# Editing a nanobody against a cold shock domain protein

The target was a cold shock domain-containing protein from Actinomycetota, possibly a single domain of a longer chain. Its site spanned an N-terminal strand, neighbouring strands and their loops. The binder was a 123-residue nanobody (VHH).

Target sequence: MGPIGLGVVVGFDEHAGYGTLRDDAGHEIFFHCTAIVDGSRTIETGTRVAFNITPGRRGDDEAGAVTALG

Starting nanobody: QVQLVESGGGLAQAGGSLRLSCAASGRTSIILVMAWFRQPPGKEREFVAAGEKESGNTYYADSVKGRFTISRDNAKNTVYLQMNSLKPEDTAVYYCAARVDDPSRKYRVFSYWGQGTQVTVSS

Computed backbone of the complex, before any changes:
Amino acid sequence: MGPIGLGVVVGFDEHAGYGTLRDDAGHEIFFHCTAIVDGSRTIETGTRVAFNITPGRRGDDEAGAVTALG
Amino acid sequence: QVQLVESGGGLAQAGGSLRLSCAASGRTSIILVMAWFRQPPGKEREFVAAGEKESGNTYYADSVKGRFTISRDNAKNTVYLQMNSLKPEDTAVYYCAARVDDPSRKYRVFSYWGQGTQVTVSS
């Protein structure tokens, strides 16, 4: 499992099945809806999340194991 | 630069309680968040609870909310996880982790981890 961070969902496109979170350092990180661990494939903007850093296509980082925090 | 040592794990019965401790030493001034993660048998490591050092804000996984409480003793540089109403599915190795202020990193991640302490809950 890659390095684990905390962040917040800043955008989510339900049609395309992609989203963006922002970590606590201010970097935006892409995630697929399939990375959302509860299996719902959707998540509200503003949700705080835990995630791991995974390799993406062409060396871009993606967020995996996106977990809503309460 | 930061060392984390967990203690307090052991065997509990369902419905029981345990209290885990995580003592931080070294350059503890750079710690921004302390958290608990757990790894159940045969499963990936998962988030349990976190506490922000400055704000005092706390966060919980849905599966433990209302049953577990994270707290901090700043004088001892120690965080605790009070685990009440334990269930067999809480059985896991529990890890303490720290997220630090490191401007050389692109992302703020949990870069310091304890060795883990086993919690076993029998039915």

Numbering runs sequentially along each chain, with no antibody scheme. At the start, the nanobody's CDR3 reached from the target's Pro3, Ile4 and Leu6 to its Asp24, His27 and Asp61, while CDR2 met the target's Arg48 and Leu69. Every structure and binding outcome here came from computation rather than experiment.

## CDR3 against the target's strands

The first trial changed the nanobody's Lys106 to Gly. The lysine had rested on the target's His27 and hydrogen-bonded to it through its own backbone. The edit hurt predicted binding, and the variant could not be placed reliably. Glycine may have loosened the loop as well as removing side-chain contact.

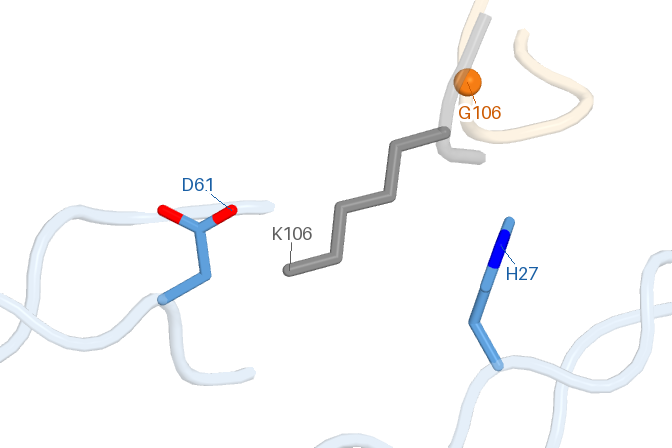
Lys106 to Gly near the target's His27 and Asp61, with the old side chain gray, the new one orange and target residues blue. In every panel, a dashed line is a polar contact in that particular model; the text follows the consensus of the predictions, so the two can differ.

Next came Tyr107 to Ser. The tyrosine had lain against the target's His27, Ile29, Ile53 and Asp61, with a hydrogen bond to Asp61. In the prediction, this binder greatly underperformed the best design so far, and its position was uncertain. Serine has a hydroxyl too, but probably lacked the reach and nonpolar surface to use this patch.

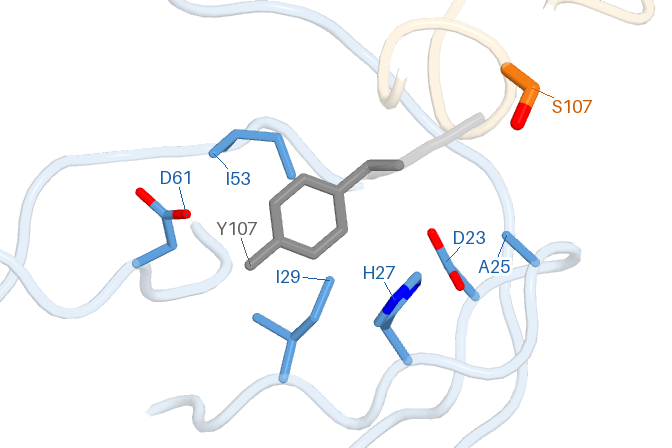
Tyr107 to Ser, laid onto the earlier pose, with the target's His27, Ile29, Ile53 and Asp61.

Tyr107 to Arg put a long, positive side chain at the same patch. The modelled interaction suffered badly, and no dependable binding mode emerged. Arginine could in principle pair with the target's Asp61, but its charge likely suited the nearby isoleucines poorly.

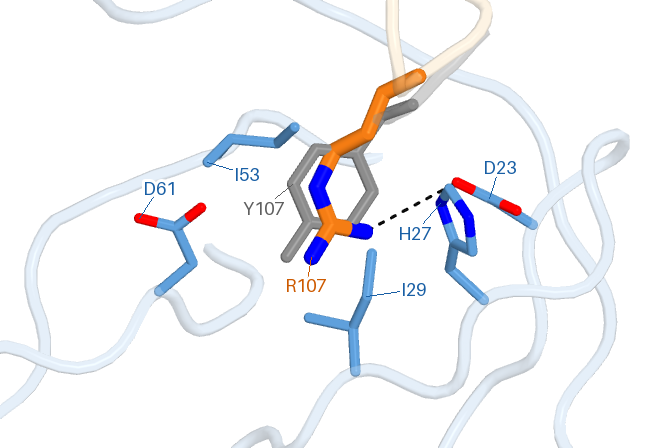
Tyr107 to Arg among the target's His27, Ile29, Ile53 and Asp61.

Tyr107 to Ala replaced the ring and its Asp61-bonding hydroxyl with a methyl group. The predicted affinity trailed that of the best design so far, though by less than with serine or arginine. Placement was again unreliable. Lost packing was a plausible cause, but the contacts did not explain the milder drop.

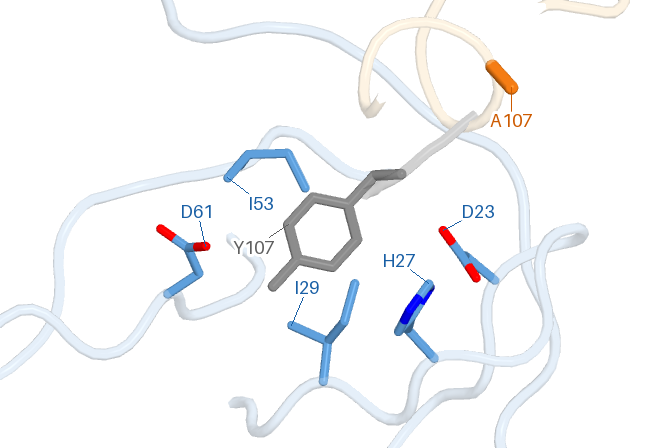
Tyr107 to Ala, laid onto the earlier pose, with the target's His27, Ile29, Ile53 and Asp61.

Val109 to Phe enlarged a side chain that had sat against the target's Pro3 and Ile4. The variant was predicted to bind less strongly than the best design so far, and its geometry was doubtful. The ring may have been too bulky for a spot that fitted valine.

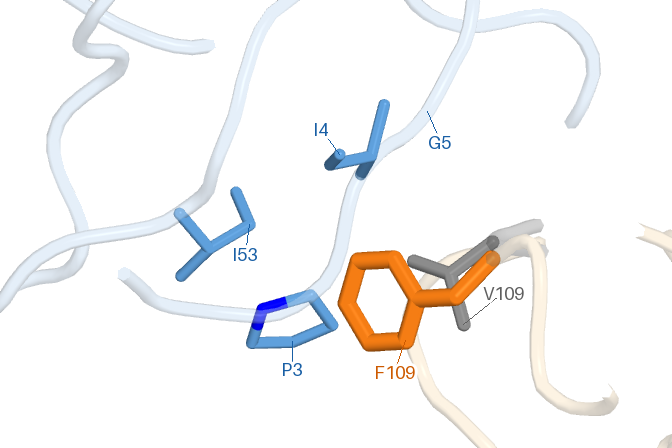
Val109 to Phe beside the target's Pro3, Ile4, Gly5 and Ile53.

Lys106 to Ser returned to the contact with the target's His27. Relative to the best design so far, it made the computed interaction weaker and left the docking uncertain. Since serine is less flexible than glycine, the shared result pointed to the loss of lysine's length or charge.

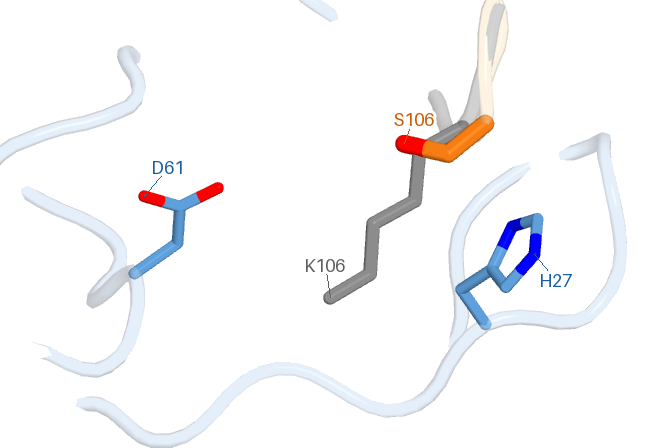
Lys106 to Ser near the target's His27 and Asp61.

## CDR2 and the middle of CDR3

In CDR2, Tyr59 to Gln replaced a ring that had leaned on the target's Arg48 and Leu69. This hurt predicted binding, with no trustworthy arrangement of the chains. An aromatic face can cover both leucine and arginine, which a flexible amide probably did less well.

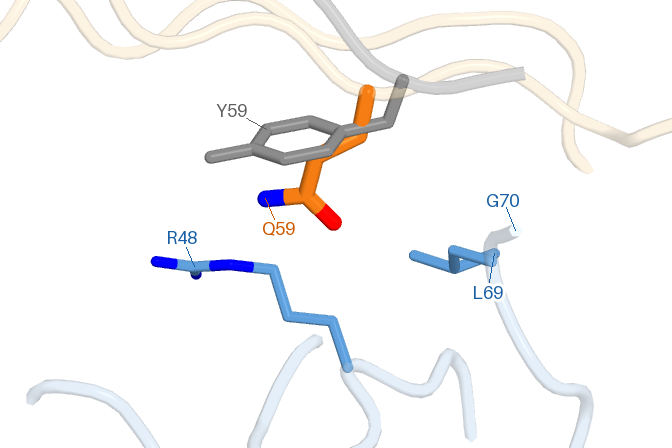
Tyr59 to Gln with the target's Arg48, Leu69 and Gly70.

Arg108 to Pro altered a CDR3 residue that had touched the target's Asp24 and hydrogen-bonded to its backbone. The binder outperformed the best design so far in the prediction, and the edit was carried forward. Proline nestled against the target's Asp23, Asp24 and Ala25. Elsewhere, the nanobody's Arg99 lost its packing with the target's Leu6, its Lys106 lost packing with His27, and its Glu52 came near the like-charged Asp24. A close fit and a stiffer loop may have outweighed these costs and the lost hydrogen bond.

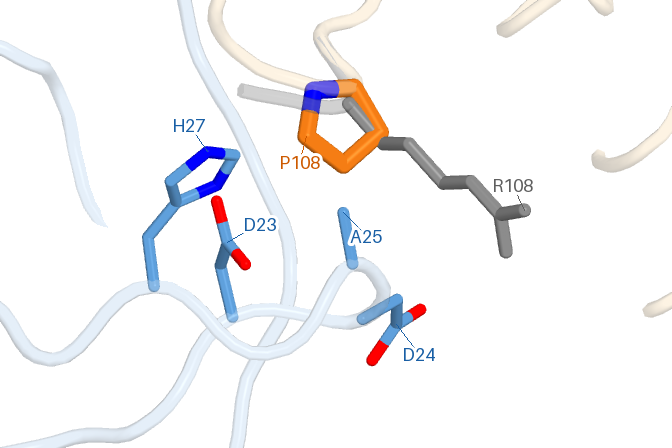
Arg108 to Pro beside the target's Asp23, Asp24, Ala25 and His27.

With Pro108 in place, Tyr107 to Met offered a flexible, nonpolar chain where the ring had met the target's His27, Ile29, Ile53 and Asp61. The predicted interaction suffered severely, and the model could not settle the variant's position. Hydrophobicity alone apparently could not replace the ring's shape and hydrogen bond.

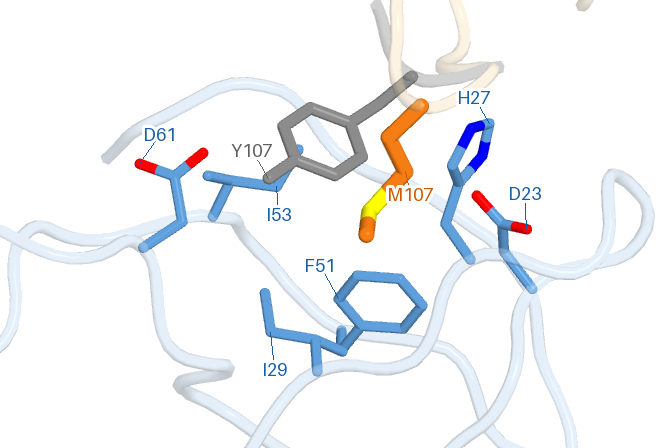
Tyr107 to Met among the target's His27, Ile29, Phe51, Ile53 and Asp61.

Thr58 to Lys changed a CDR2 residue that had only grazed the target's Gly70. The computed affinity roughly equalled that of the best design so far, and the edit was not kept. Lysine also just brushed Gly70, suggesting that this position lay at the margin of the interface.

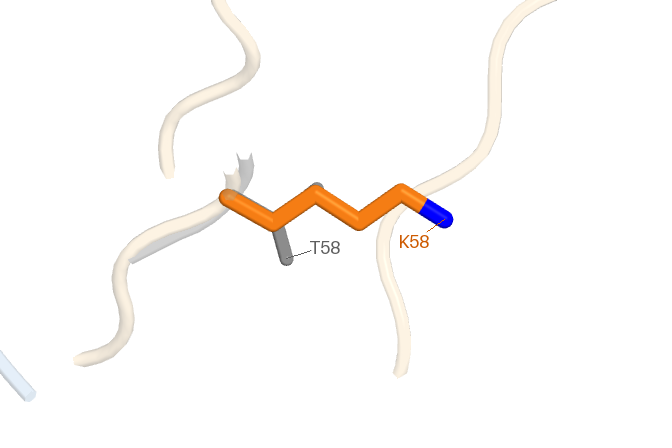
Thr58 to Lys, with no target residue close enough to be drawn.

Tyr107 to Lys brought an amine to where tyrosine had covered the target's isoleucines and bonded to Asp61. The variant was predicted to bind far less strongly than the best design so far and had no well-defined placement. As with arginine, a charge complementary to Asp61 seemed a poor substitute for the ring.

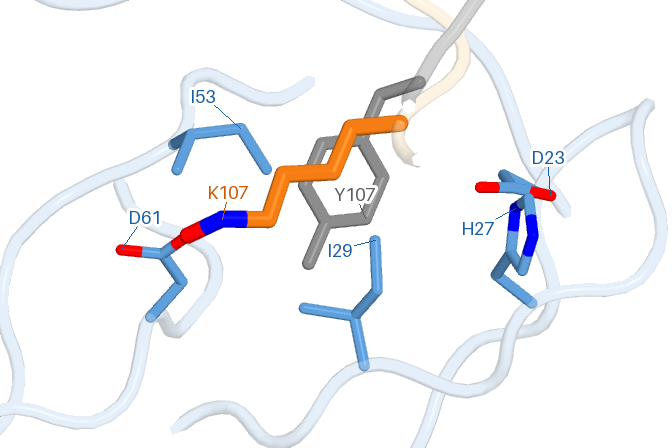
Tyr107 to Lys among the target's His27, Ile29, Ile53 and Asp61.

Pro108 to Tyr replaced the proline lying against the target's Asp23, Asp24 and Ala25. It made the modelled interaction weaker than in the best design so far. Tyrosine touched Asp24 and Ala25 but not Asp23, and the salt bridge from the nanobody's Glu52 to the target's Arg48 disappeared. Like arginine, it may have lacked proline's compact fit and backbone restraint.

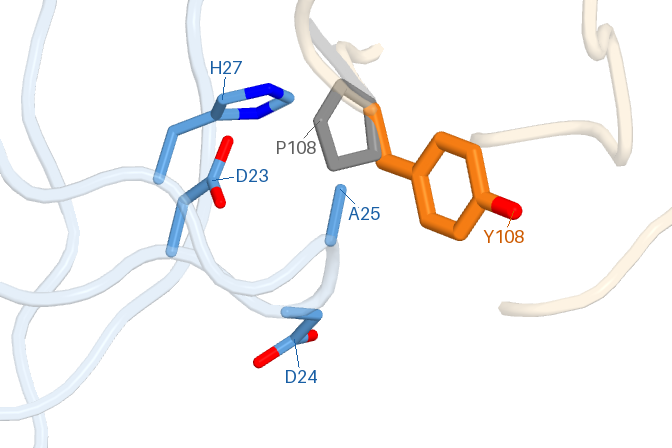
Pro108 to Tyr beside the target's Asp23, Asp24, Ala25 and His27.

## The ends of CDR3 and the target's N-terminal strand

Phe110 to Lys changed a residue that had covered the target's Ile4 and Leu6 and shared a backbone-to-backbone hydrogen bond with Ile4. The edit hurt predicted binding. Lysine made no lasting contact, and the nanobody shifted. Its Ala97 and Arg99 now met the target's Ile4, and its Phe47 met Thr67. Meanwhile, its Tyr60 lost a backbone hydrogen bond to the target's Gly70, and its Arg99 lost both packing and a salt bridge with Asp24. The ring had probably anchored the original orientation.

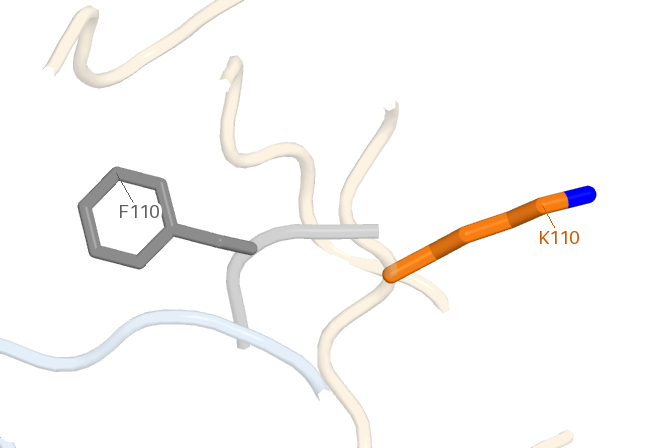
Phe110 to Lys, with the old binder laid onto the new pose and no target residue close enough to be drawn.

Val109 to Arg placed a charge where valine had met the target's Pro3 and Ile4. This binder underperformed the best design so far by a wide predicted margin and could not be docked with confidence. Together with phenylalanine, it suggested limited room, with charge perhaps an added burden on a nonpolar surface.

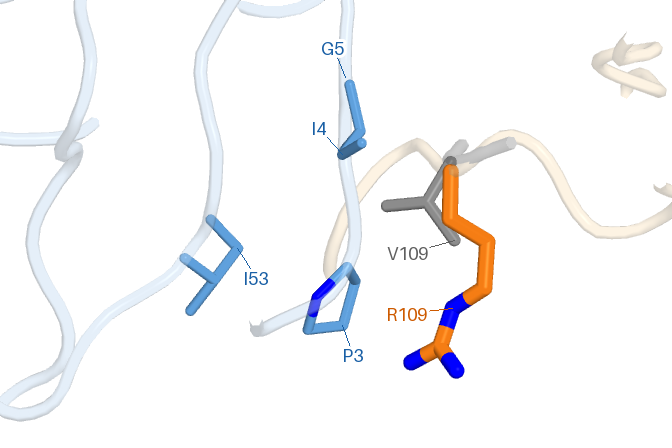
Val109 to Arg beside the target's Pro3, Ile4, Gly5 and Ile53.

Phe110 to Trp enlarged the ring over the target's Ile4 and Leu6. The computed interaction suffered heavily, and the arrangement of the complex was uncertain. Aromatic character was evidently not enough, perhaps because the larger ring crowded the strand.

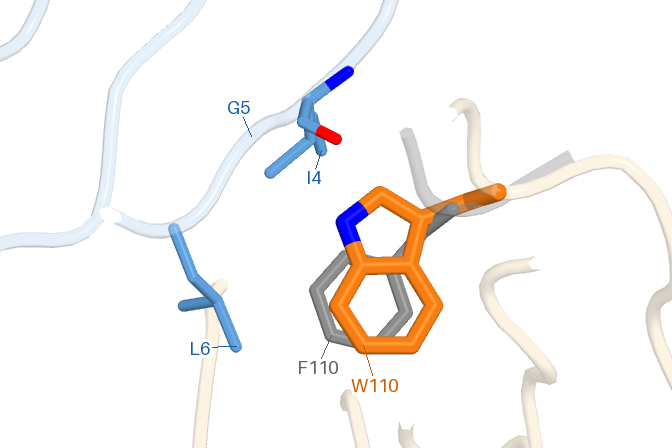
Phe110 to Trp with the target's Ile4, Gly5 and Leu6.

Phe110 to Ile offered a smaller, branched side chain to the target's Ile4 and Leu6. Its predicted affinity trailed far behind that of the best design so far, with no reliable binding mode. Isoleucine probably could not reproduce the ring's flat coverage.

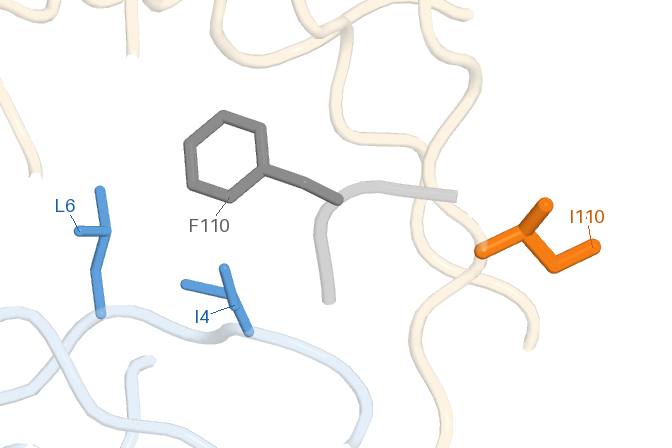
Phe110 to Ile, laid onto the earlier pose, with the target's Ile4 and Leu6.

Arg99 to Glu reversed a charge. The arginine had touched the target's Asp24 and formed a salt bridge with it, while also lying near the target's positive Arg48. The variant was predicted to bind far more strongly than the best design so far, and the edit was carried forward. Glutamate packed against the target's Leu6 and Asp24, despite sharing the latter's charge. The nanobody's Glu52 was no longer close to Asp24, and its Phe47 lost contact with the target's Ala50. Relief of repulsion at Arg48 and renewed Leu6 packing may have helped, but the contacts did not fully explain so large a gain.

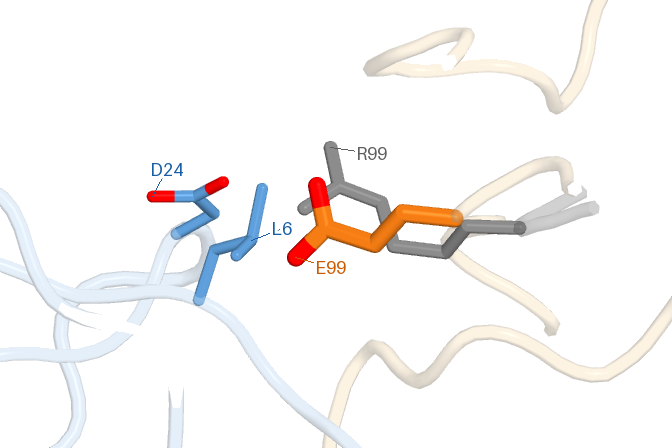
Arg99 to Glu beside the target's Leu6 and Asp24.

With Glu99 in place, Phe110 to Leu again replaced the ring spanning the target's Ile4 and Leu6. Relative to the best design so far, it made the predicted interaction much weaker. Leucine kept the backbone hydrogen bond and packing with Ile4 but lost Leu6, suggesting that covering both mattered. The contacts did not explain why lysine had cost less than the nonpolar replacements.

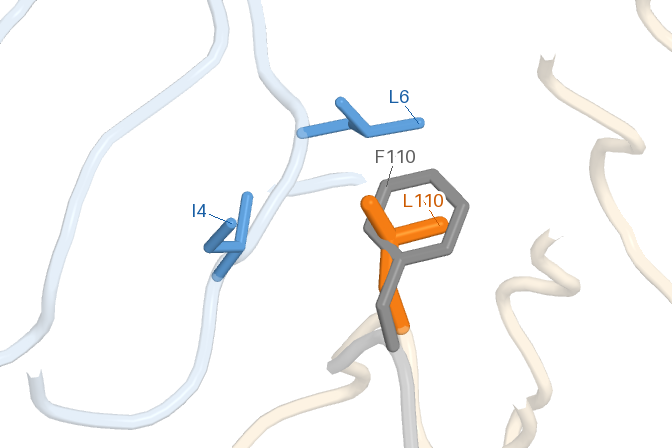
Phe110 to Leu with the target's Ile4 and Leu6.

## The whole interface

The best design overall combined Arg108 to Pro with Arg99 to Glu. It was predicted to bind far better than the starting nanobody, with a confidently modelled interface.

Final nanobody: QVQLVESGGGLAQAGGSLRLSCAASGRTSIILVMAWFRQPPGKEREFVAAGEKESGNTYYADSVKGRFTISRDNAKNTVYLQMNSLKPEDTAVYYCAAEVDDPSRKYPVFSYWGQGTQVTVSS

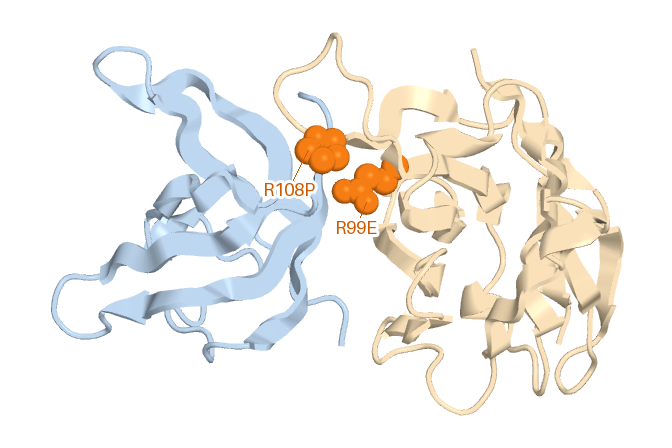
The final complex, with the target pale blue, the nanobody pale orange and the side chains that differ from the start as orange spheres.

The predictions favored closely fitted side chains at the core. The nanobody's Tyr107 supplied a ring for the target's His27, Ile29 and Ile53, and a hydrogen bond to Asp61. Its Phe110 spanned the target's Ile4 and Leu6, while its compact Val109 met Pro3 and Ile4. Its Val33 and Trp113, both untested, added packing along that strand.

Around this core, the predictions favored proline at nanobody position 108, against the target's Asp24 and Ala25, and glutamate over arginine at 99. They also favored keeping the nanobody's Lys106, which ended in a salt bridge with the target's Asp61, and its Tyr59, which lay on the target's Arg48 and Leu69. The nanobody's Glu52 paired with Arg48, and position 58 tolerated lysine without benefit.

The edits to avoid, by these predictions, were shortening Lys106, removing the rings at 59 or 107, enlarging the side chains at 108 or 109, and changing the size or shape of Phe110. Shape appeared to matter more than simple charge matching, since positive side chains aimed at the target's aspartates were not reliably rewarded.